Side-chain requirements for a minibinder against the chaperone FliS

The helical surface of the flagellar secretion chaperone FliS from Alteromonadales poses a problem of mixed chemistry. Aromatic and aliphatic side chains lie beside glycines, with acidic and basic groups scattered among them. A binder must cover the nonpolar surface while compensating any charged group that it deprives of water.

The target sequence was: MARTSIQQYGKGTVNSLTDADPHTQVAAIMAHILGNVAAARGAIERKDFEVKGLKIGKAIELLTVLQASLDMEVGGEISRNLFDLYDFCIFKLGEGSVSGDLEALDAVTGVMRNIKEGWDGIPQDVRDDLAQKKAAEGG

The starting binder, of 88 residues, was: MEEKLERLKKEIREFLEELRELAEKDPDIFRRVFRAHPYIHRLFAILEGGYDFEGLSDEEKEEIIEEALEYLKEIREEIERMEREERR

Computed backbone of the complex, before any changes:
Amino acid sequence: MARTSIQQYGKGTVNSLTDADPHTQVAAIMAHILGNVAAARGAIERKDFEVKGLKIGKAIELLTVLQASLDMEVGGEISRNLFDLYDFCIFKLGEGSVSGDLEALDAVTGVMRNIKEGWDGIPQDVRDDLAQKKAAEGG
Amino acid sequence: MEEKLERLKKEIREFLEELRELAEKDPDIFRRVFRAHPYIHRLFAILEGGYDFEGLSDEEKEEIIEEALEYLKEIREEIERMEREERR
Repeated sequence: MARTSIQQYGKGTVNSLTDADPHTQVAAIMAHILGNVAAARGAIERKDFEVKGLKIGKAIELLTVLQASLDMEVGGEISRNLFDLYDFCIFKLGEGSVSGDLEALDAVTGVMRNIKEGWDGIPQDVRDDLAQKKAAEGG
Repeated sequence: MEEKLERLKKEIREFLEELRELAEKDPDIFRRVFRAHPYIHRLFAILEGGYDFEGLSDEEKEEIIEEALEYLKEIREEIERMEREERR
């Protein structure tokens, strides 16, 4: 695996949140995935195949970053469920890329909205504790 | 140049059919391919005429074609390895 650094992907992928706490960084990545999927959907409707390919590729890269960021030891069942959901999204984005299937993109949108809603609802005291653990672990 | 581009388009078309079959027969390998090769989508744009060659020199076009053919070869070899690992 040539690239496993979340820090590098975050800097290259998320414009304004390079120093944000881990929760905010993840939330921004989820928003970018949703935005790229929406752009790909519009590109398919316009038959703009270059834009479709770029946006689907970007969404897959961001999903891979989220998968790599999962802490399977700390998150347990939640991390395993998220990993599987990110896998599902990657599969559906591949289908959308191969066939132009808008229903596949809509499925990704629905899943990512649900994940983001749950992520955004994490209480602040949990977010603060996560930020402390991340800094202490170094990665 | 036209011959190389047509060869590339034929290879991409065949590869697309292989991917469609892969998605149905082995979704796990399908996901692994796209996770490992997020730029695979650029191949599809070439086939569908969505890649704008008009502003490129002949040398730039040739580089793109050669990179695409090499990339296809790498992905096919990787799929074969994945299939061997998961053969039951």

The binding outcomes reported here rest on computed assessments of predicted structures, with nothing measured. In the starting model, binder helices 1 and 2 lay against target Phe91 and Val98, helix 2 also reached Asp87, and helix 3 faced Phe49 and Gly53. Each design was made from the best sequence so far, termed the parent sequence, and all substitutions were in the binder.

(1) The variant combining Arg31 to Tyr with Arg35 to His was predicted to bind far less strongly than the parent sequence. On helix 2, Arg31 had rested against target Asp87 and Phe91, while Arg35 formed a salt bridge with Asp87 and a hydrogen bond to Gln67. No reliable pose emerged, perhaps because two positive charges had been removed beside a carboxylate.

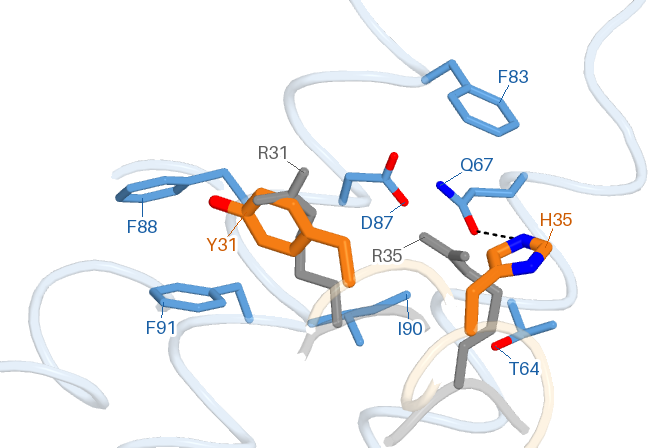
Arg31 to Tyr and Arg35 to His near target Gln67, Asp87 and Phe91, with old side chains gray, new ones orange and target residues blue. Here and below, any dashes link polar atoms that lie close in one sampled model; a bond that most other predictions lack is treated as absent in the text.

(2) As a result of Pro38 to Gln, predicted affinity decreased sharply. This proline, in the loop after helix 2, had only grazed target Gly57, Ile60 and Glu61, yet the variant could not be placed with confidence. Such light contacts did not explain the loss; the ring may have served to restrain the loop.

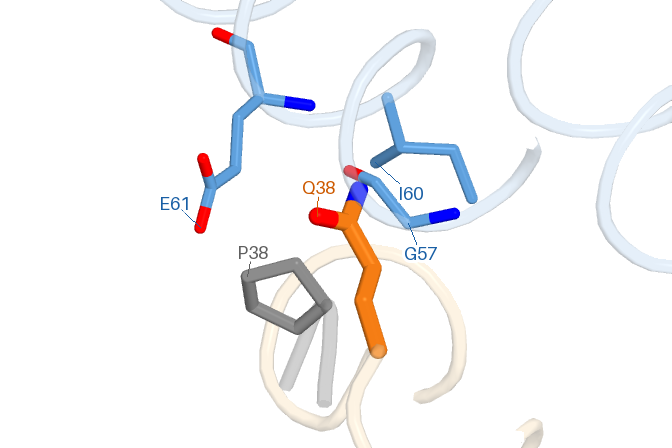
Pro38 to Gln beside target Gly57, Ile60 and Glu61.

(3) Grafting Arg35 to Lys onto the parent sequence improved its modelled grip on the target. Like arginine, lysine hydrogen-bonded to target Gln67, paired with Asp87 and lay against Ile90. The contacts therefore did not account for the gain, although the compact ammonium group may have fitted better than guanidinium. Lys35 was carried forward.

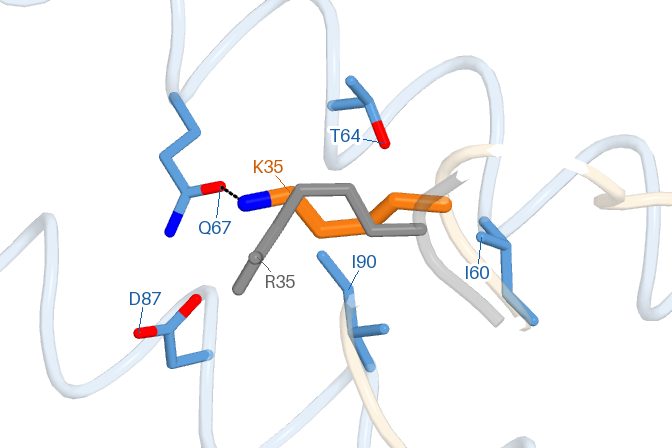
Arg35 to Lys among target Gln67, Asp87 and Ile90.

(4) Adding Phe30 to Glu and Tyr39 to Leu was expected to make binding much weaker. Phe30 on helix 2 had covered target Phe91, Gly94, Glu95 and Val98, and the loop residue Tyr39 had lain along Leu54, Gly57 and Lys58 while hydrogen-bonding to Glu61. The pose became uncertain. Either a carboxylate on a largely nonpolar patch or the missing phenol could have been responsible.

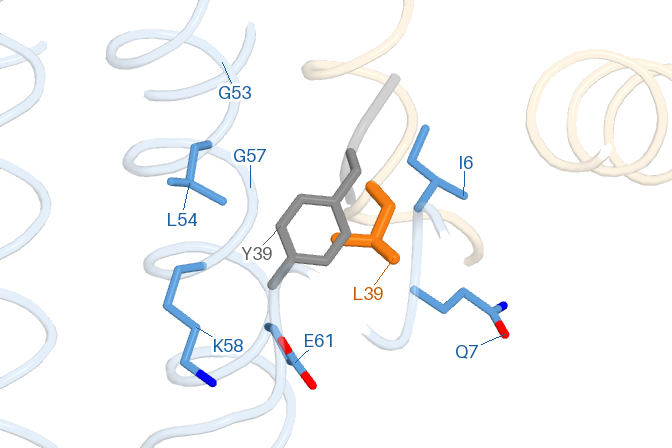
Tyr39 to Leu near target Leu54, Gly57, Lys58 and Glu61.

(5) The mutant carrying Pro27 to Glu and Lys35 to Arg was classified by prediction as strongly affinity-reducing. Glu27, on helix 2, still touched target Phe91 as proline had. Arg35 kept its contacts with target Asp87 and Ile90 but lacked the hydrogen bond to Gln67. Reversing the earlier gain probably contributed, while the cost of replacing proline could not be separated.

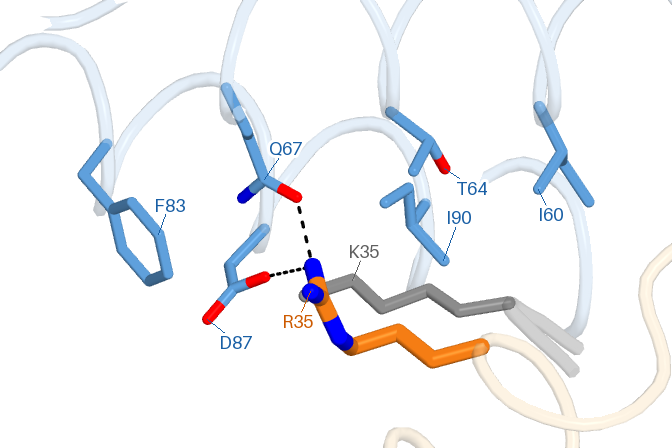
Lys35 to Arg facing target Gln67, Asp87 and Ile90.

(6) According to the model, binding after Pro38 to Leu and Arg42 to Tyr moved steeply downward relative to the parent sequence. Pro38 had sat against target Gly57 and Ile60, and Arg42 on helix 3 had paired with Glu50 and touched Gly53. No dependable complex was obtained. Design 2 suggested that losing proline might suffice, leaving the effect of tyrosine unresolved.

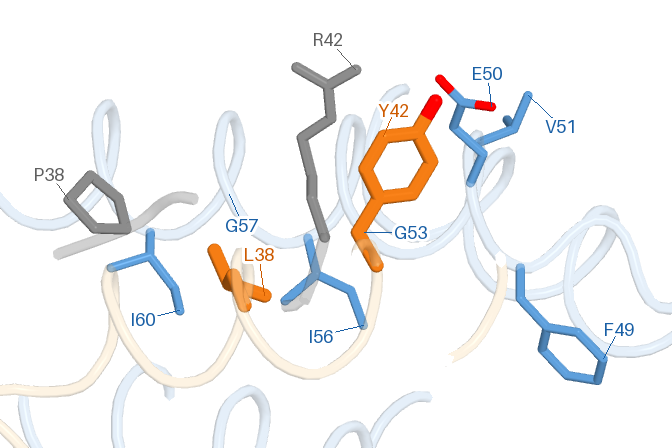
Pro38 to Leu and Arg42 to Tyr near target Glu50, Gly53, Gly57 and Ile60.

(7) The Arg31 to Trp variant was expected to bind far less strongly. Arginine had combined a salt bridge to target Asp87 with packing against Phe91, whereas the variant had no convincing placement. An indole offers nonpolar surface but no positive charge, so the missing ion pair, the added bulk or both may have mattered.

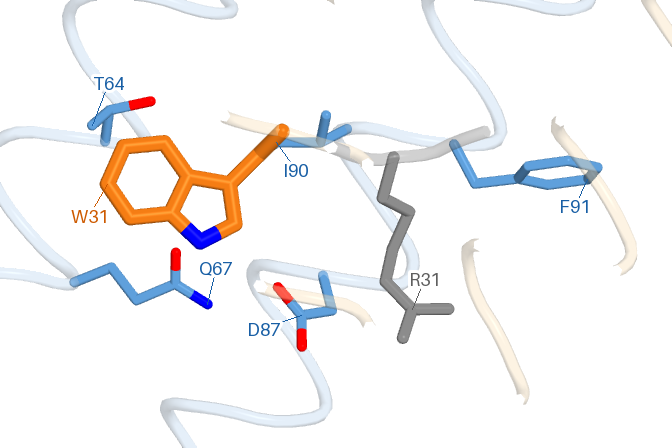
Arg31 to Trp beside target Asp87, Ile90 and Phe91.

(8) As a result of His41 to Asn, computed affinity increased. On helix 3, histidine had contacted target Gly53, Ile56, Ile60 and Ser97, hydrogen-bonding to the last; asparagine merely touched Gly53 and Ser97. Elsewhere, binder Phe34 gained contact with target Ser97 and Val98, and binder Glu48 lost its salt bridge to target Lys52. The smaller residue may have let Phe34 settle more closely. Asn41 joined Lys35 in the parent sequence.

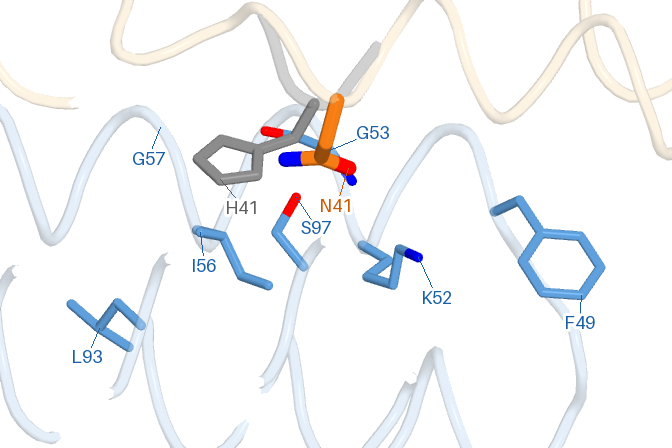
His41 to Asn near target Gly53, Ile56 and Ser97.

(9) Grafting Lys35 to Met and Phe44 to Tyr onto the parent sequence greatly loosened its predicted grip. Methionine lay against target Thr64 and Ile90 but gave up the polar bonds to Gln67 and Asp87. Tyr44 on helix 3 retained contact with target Val98 and added Phe49 and Ser97. The lost polar bonds seemed the likelier cause, though neither substitution was tested alone.

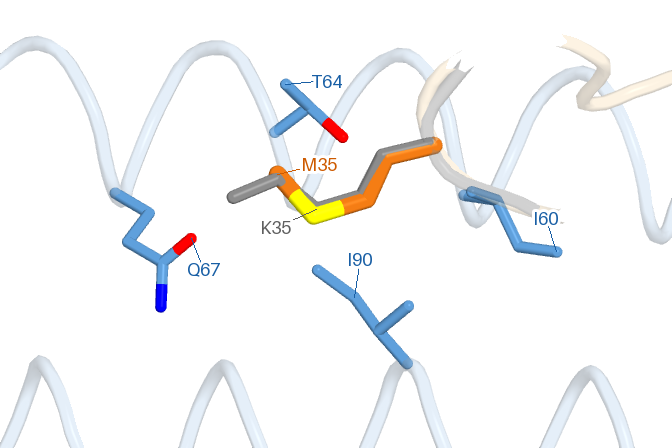
Lys35 to Met among target Thr64, Gln67 and Ile90.

(10) Introducing Arg20 to Lys and Arg31 to Glu was expected to weaken binding severely. Arg20 on helix 1 had rested on target Val98 and hydrogen-bonded to its backbone, while Arg31 had paired with Asp87 and contacted Ile90 and Phe91. No trustworthy pose remained. Glutamate plausibly repelled Asp87, and the shorter lysine may have missed the backbone.

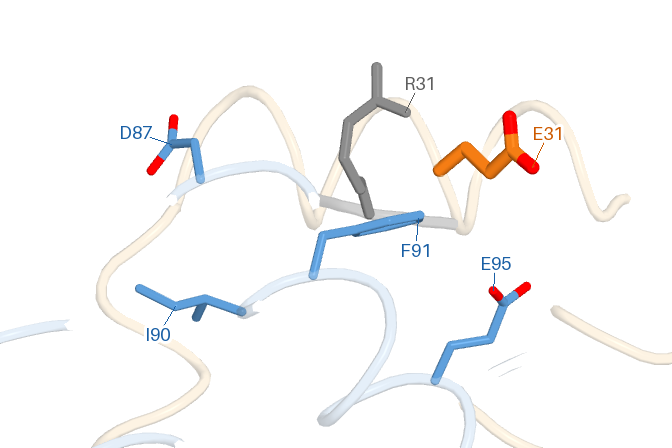
Arg31 to Glu near target Asp87, Ile90 and Phe91.

(11) The mutant with Arg31 to Glu and Lys35 to Arg was computed to be strongly affinity-reducing. Both parent residues had formed salt bridges with target Asp87, and the variant could not be positioned reliably. A positive charge at binder position 35 was apparently insufficient to offset an acid at 31.

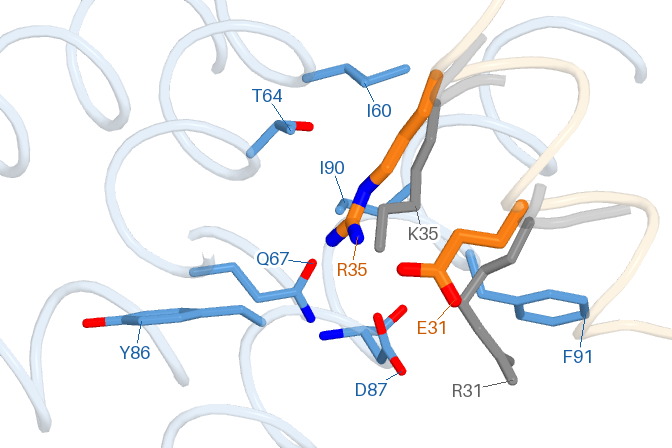
Arg31 to Glu and Lys35 to Arg around target Gln67, Asp87 and Phe91.

(12) In the model, binding after Ala23 to Arg and Lys35 to Arg moved downward. Arg23 on helix 1 kept alanine's contact with target Phe91 and added a salt bridge to Glu95, while binder Tyr39 and Arg42 reached target Tyr9. Arg35 retained target Gln67 and Ile90 and touched Thr64, but no longer paired with Asp87. That loss may have outweighed the additions.

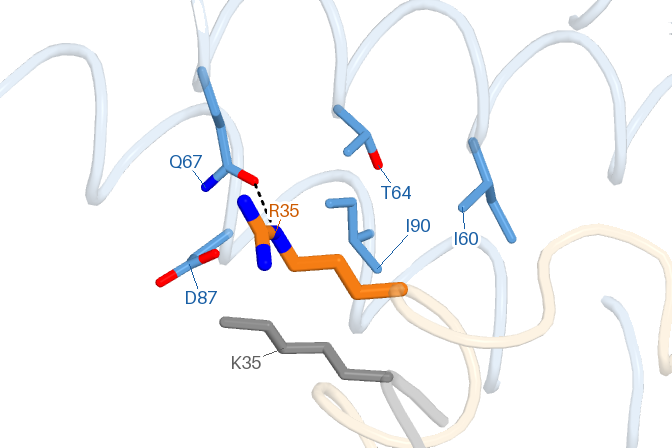
Lys35 to Arg beside target Thr64, Gln67 and Asp87.

(13) The variant with Leu19 to Ile and Arg20 to Ala was predicted to bind less strongly. Both helix 1 positions now scarcely reached target Val98, and the hydrogen bond to its backbone disappeared. Binder Phe44 also lost contact with Val98, and binder Phe34 with target Ser97. Together, the substitutions appeared to loosen the enclosure around the valine.

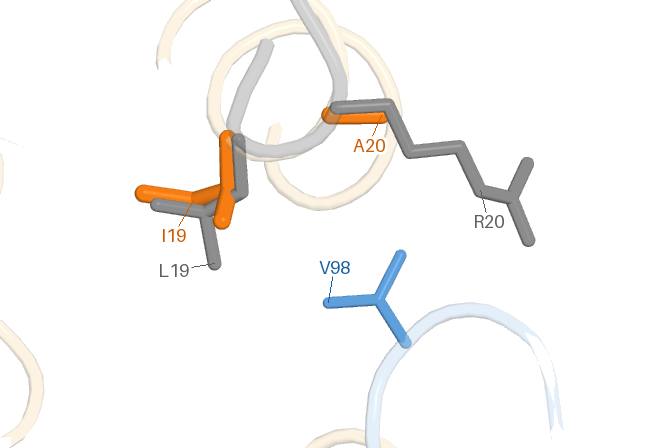
Leu19 to Ile and Arg20 to Ala beside target Val98.

(14) As a result of Arg31 to Phe, predicted affinity fell substantially. The arginine had spanned target Asp87, Ile90 and Phe91, and without it no well-defined complex emerged. As with tryptophan, an aromatic ring seemed unable to replace a flexible cation, despite the hydrophobic neighbours.

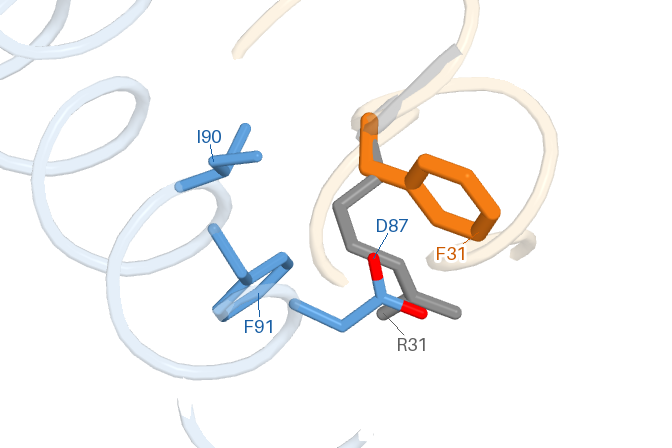
Arg31 to Phe facing target Asp87, Ile90 and Phe91.

(15) Placing Phe30 to Leu in the parent sequence greatly loosened its modelled grip. Leucine preserved contact with target Phe91 but did not reach Gly94 or Val98. Hydrophobicity alone thus appeared inadequate; a broad, flat ring was probably better able to fill the space over the glycine.

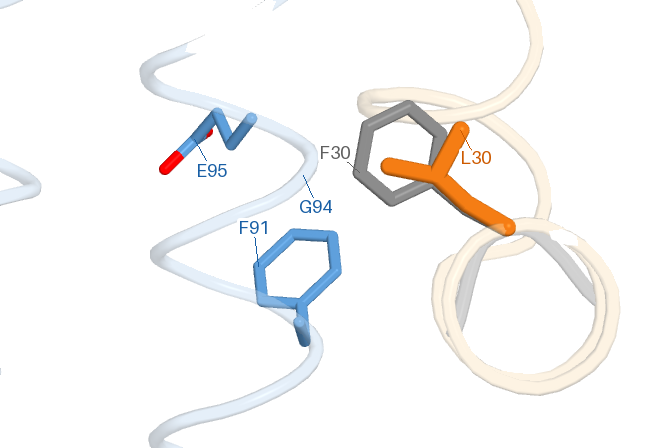
Phe30 to Leu near target Phe91, Gly94 and Glu95.

(16) Adding Glu48 to Phe was expected to make binding far weaker. This helix 3 glutamate had leaned against target Phe49, but the new ring found no consistent partner and the binder shifted. The contacts left the cause unclear, and proximity to an aromatic residue did not ensure ring stacking.

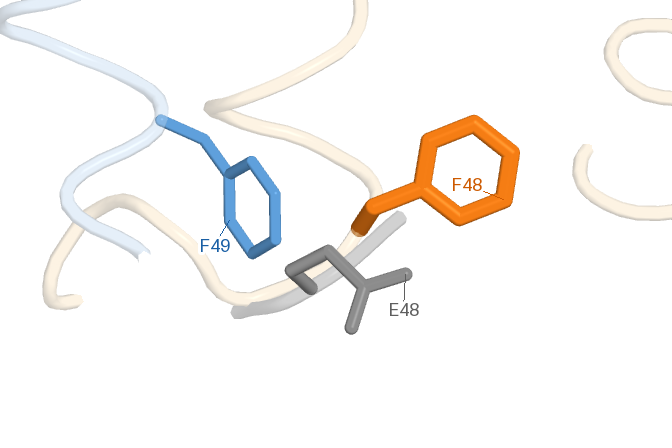
Glu48 to Phe beside target Phe49.

(17) The mutant combining Arg31 to Trp and Glu48 to Leu was predicted to be strongly affinity-reducing. The parent residues had supplied a salt bridge to target Asp87 and a contact with Phe49, respectively, and the variant's placement was uncertain. Because tryptophan alone had been similarly damaging in design 7, little could be inferred about leucine.

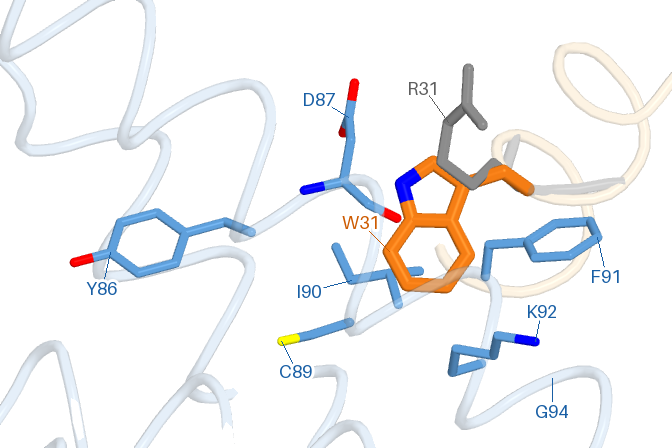
Arg31 to Trp among target Asp87, Ile90 and Phe91.

(18) According to the model, binding after Asn41 to Asp and Arg42 to Tyr moved upward relative to the parent sequence. Asp41 kept the contacts with target Gly53 and Ser97, adding a salt bridge to Lys52 and a hydrogen bond to Ser97. Tyr42 exchanged arginine's contact with target Gly53 for packing against Ile6, Tyr9 and Glu50. Charge pairing and broader packing could each have helped, but neither was isolated. Both substitutions were retained.

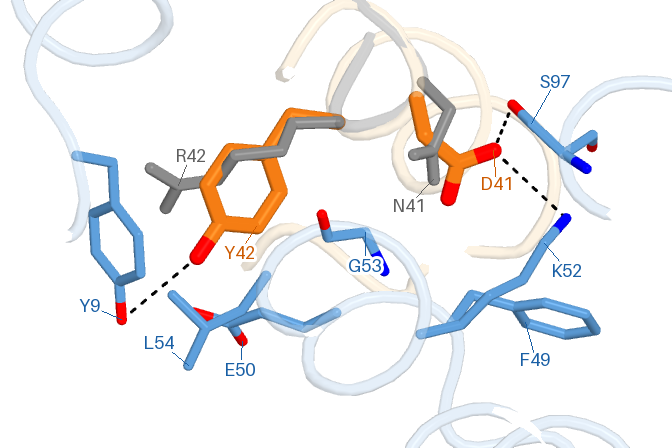
Asn41 to Asp and Arg42 to Tyr near target Tyr9, Glu50, Lys52 and Ser97.

Design 18 was the best overall and was predicted to bind far better than the starting binder, with a confidently modelled interface. It differed from the start by Arg35 to Lys, His41 to Asp and Arg42 to Tyr.

Its sequence was: MEEKLERLKKEIREFLEELRELAEKDPDIFRRVFKAHPYIDYLFAILEGGYDFEGLSDEEKEEIIEEALEYLKEIREEIERMEREERR

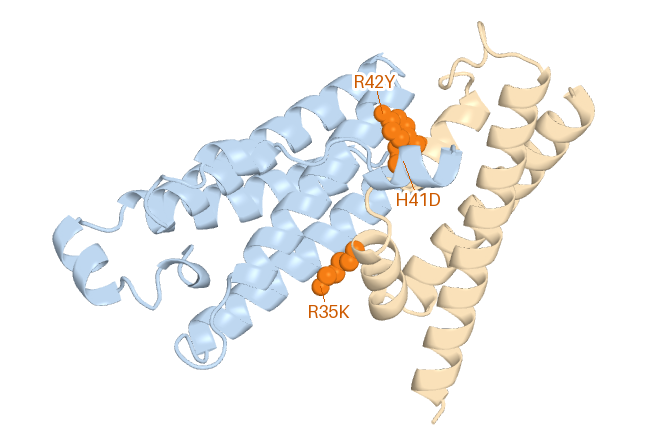
The final complex, with the target pale blue, the binder pale orange and side chains differing from the start as orange spheres.

The predictions favored a nonpolar core flanked by matched charges. Binder Phe30 and Phe34 covered the surface around target Gly94, and Leu16, Leu19, Arg20 and Phe44 surrounded target Val98. On one flank, target Asp87 was best served by two binder cations, arginine at 31 and lysine at 35. On the other, the preferred combination was a short acid at 41, facing target Lys52 and Ser97, and tyrosine at 42, against target Ile6 and Tyr9. Between them, binder Pro38 and Tyr39 lay over target Gly57 and Glu61.

The predictions argued against aromatic residues at binder position 31, leucine at 30, phenylalanine at 48 and replacement of Pro38. On the weaker evidence of paired substitutions, they also disfavored an acid at 30 or 31, loss of the charge at 35 and trimming of the helix 1 contacts around target Val98.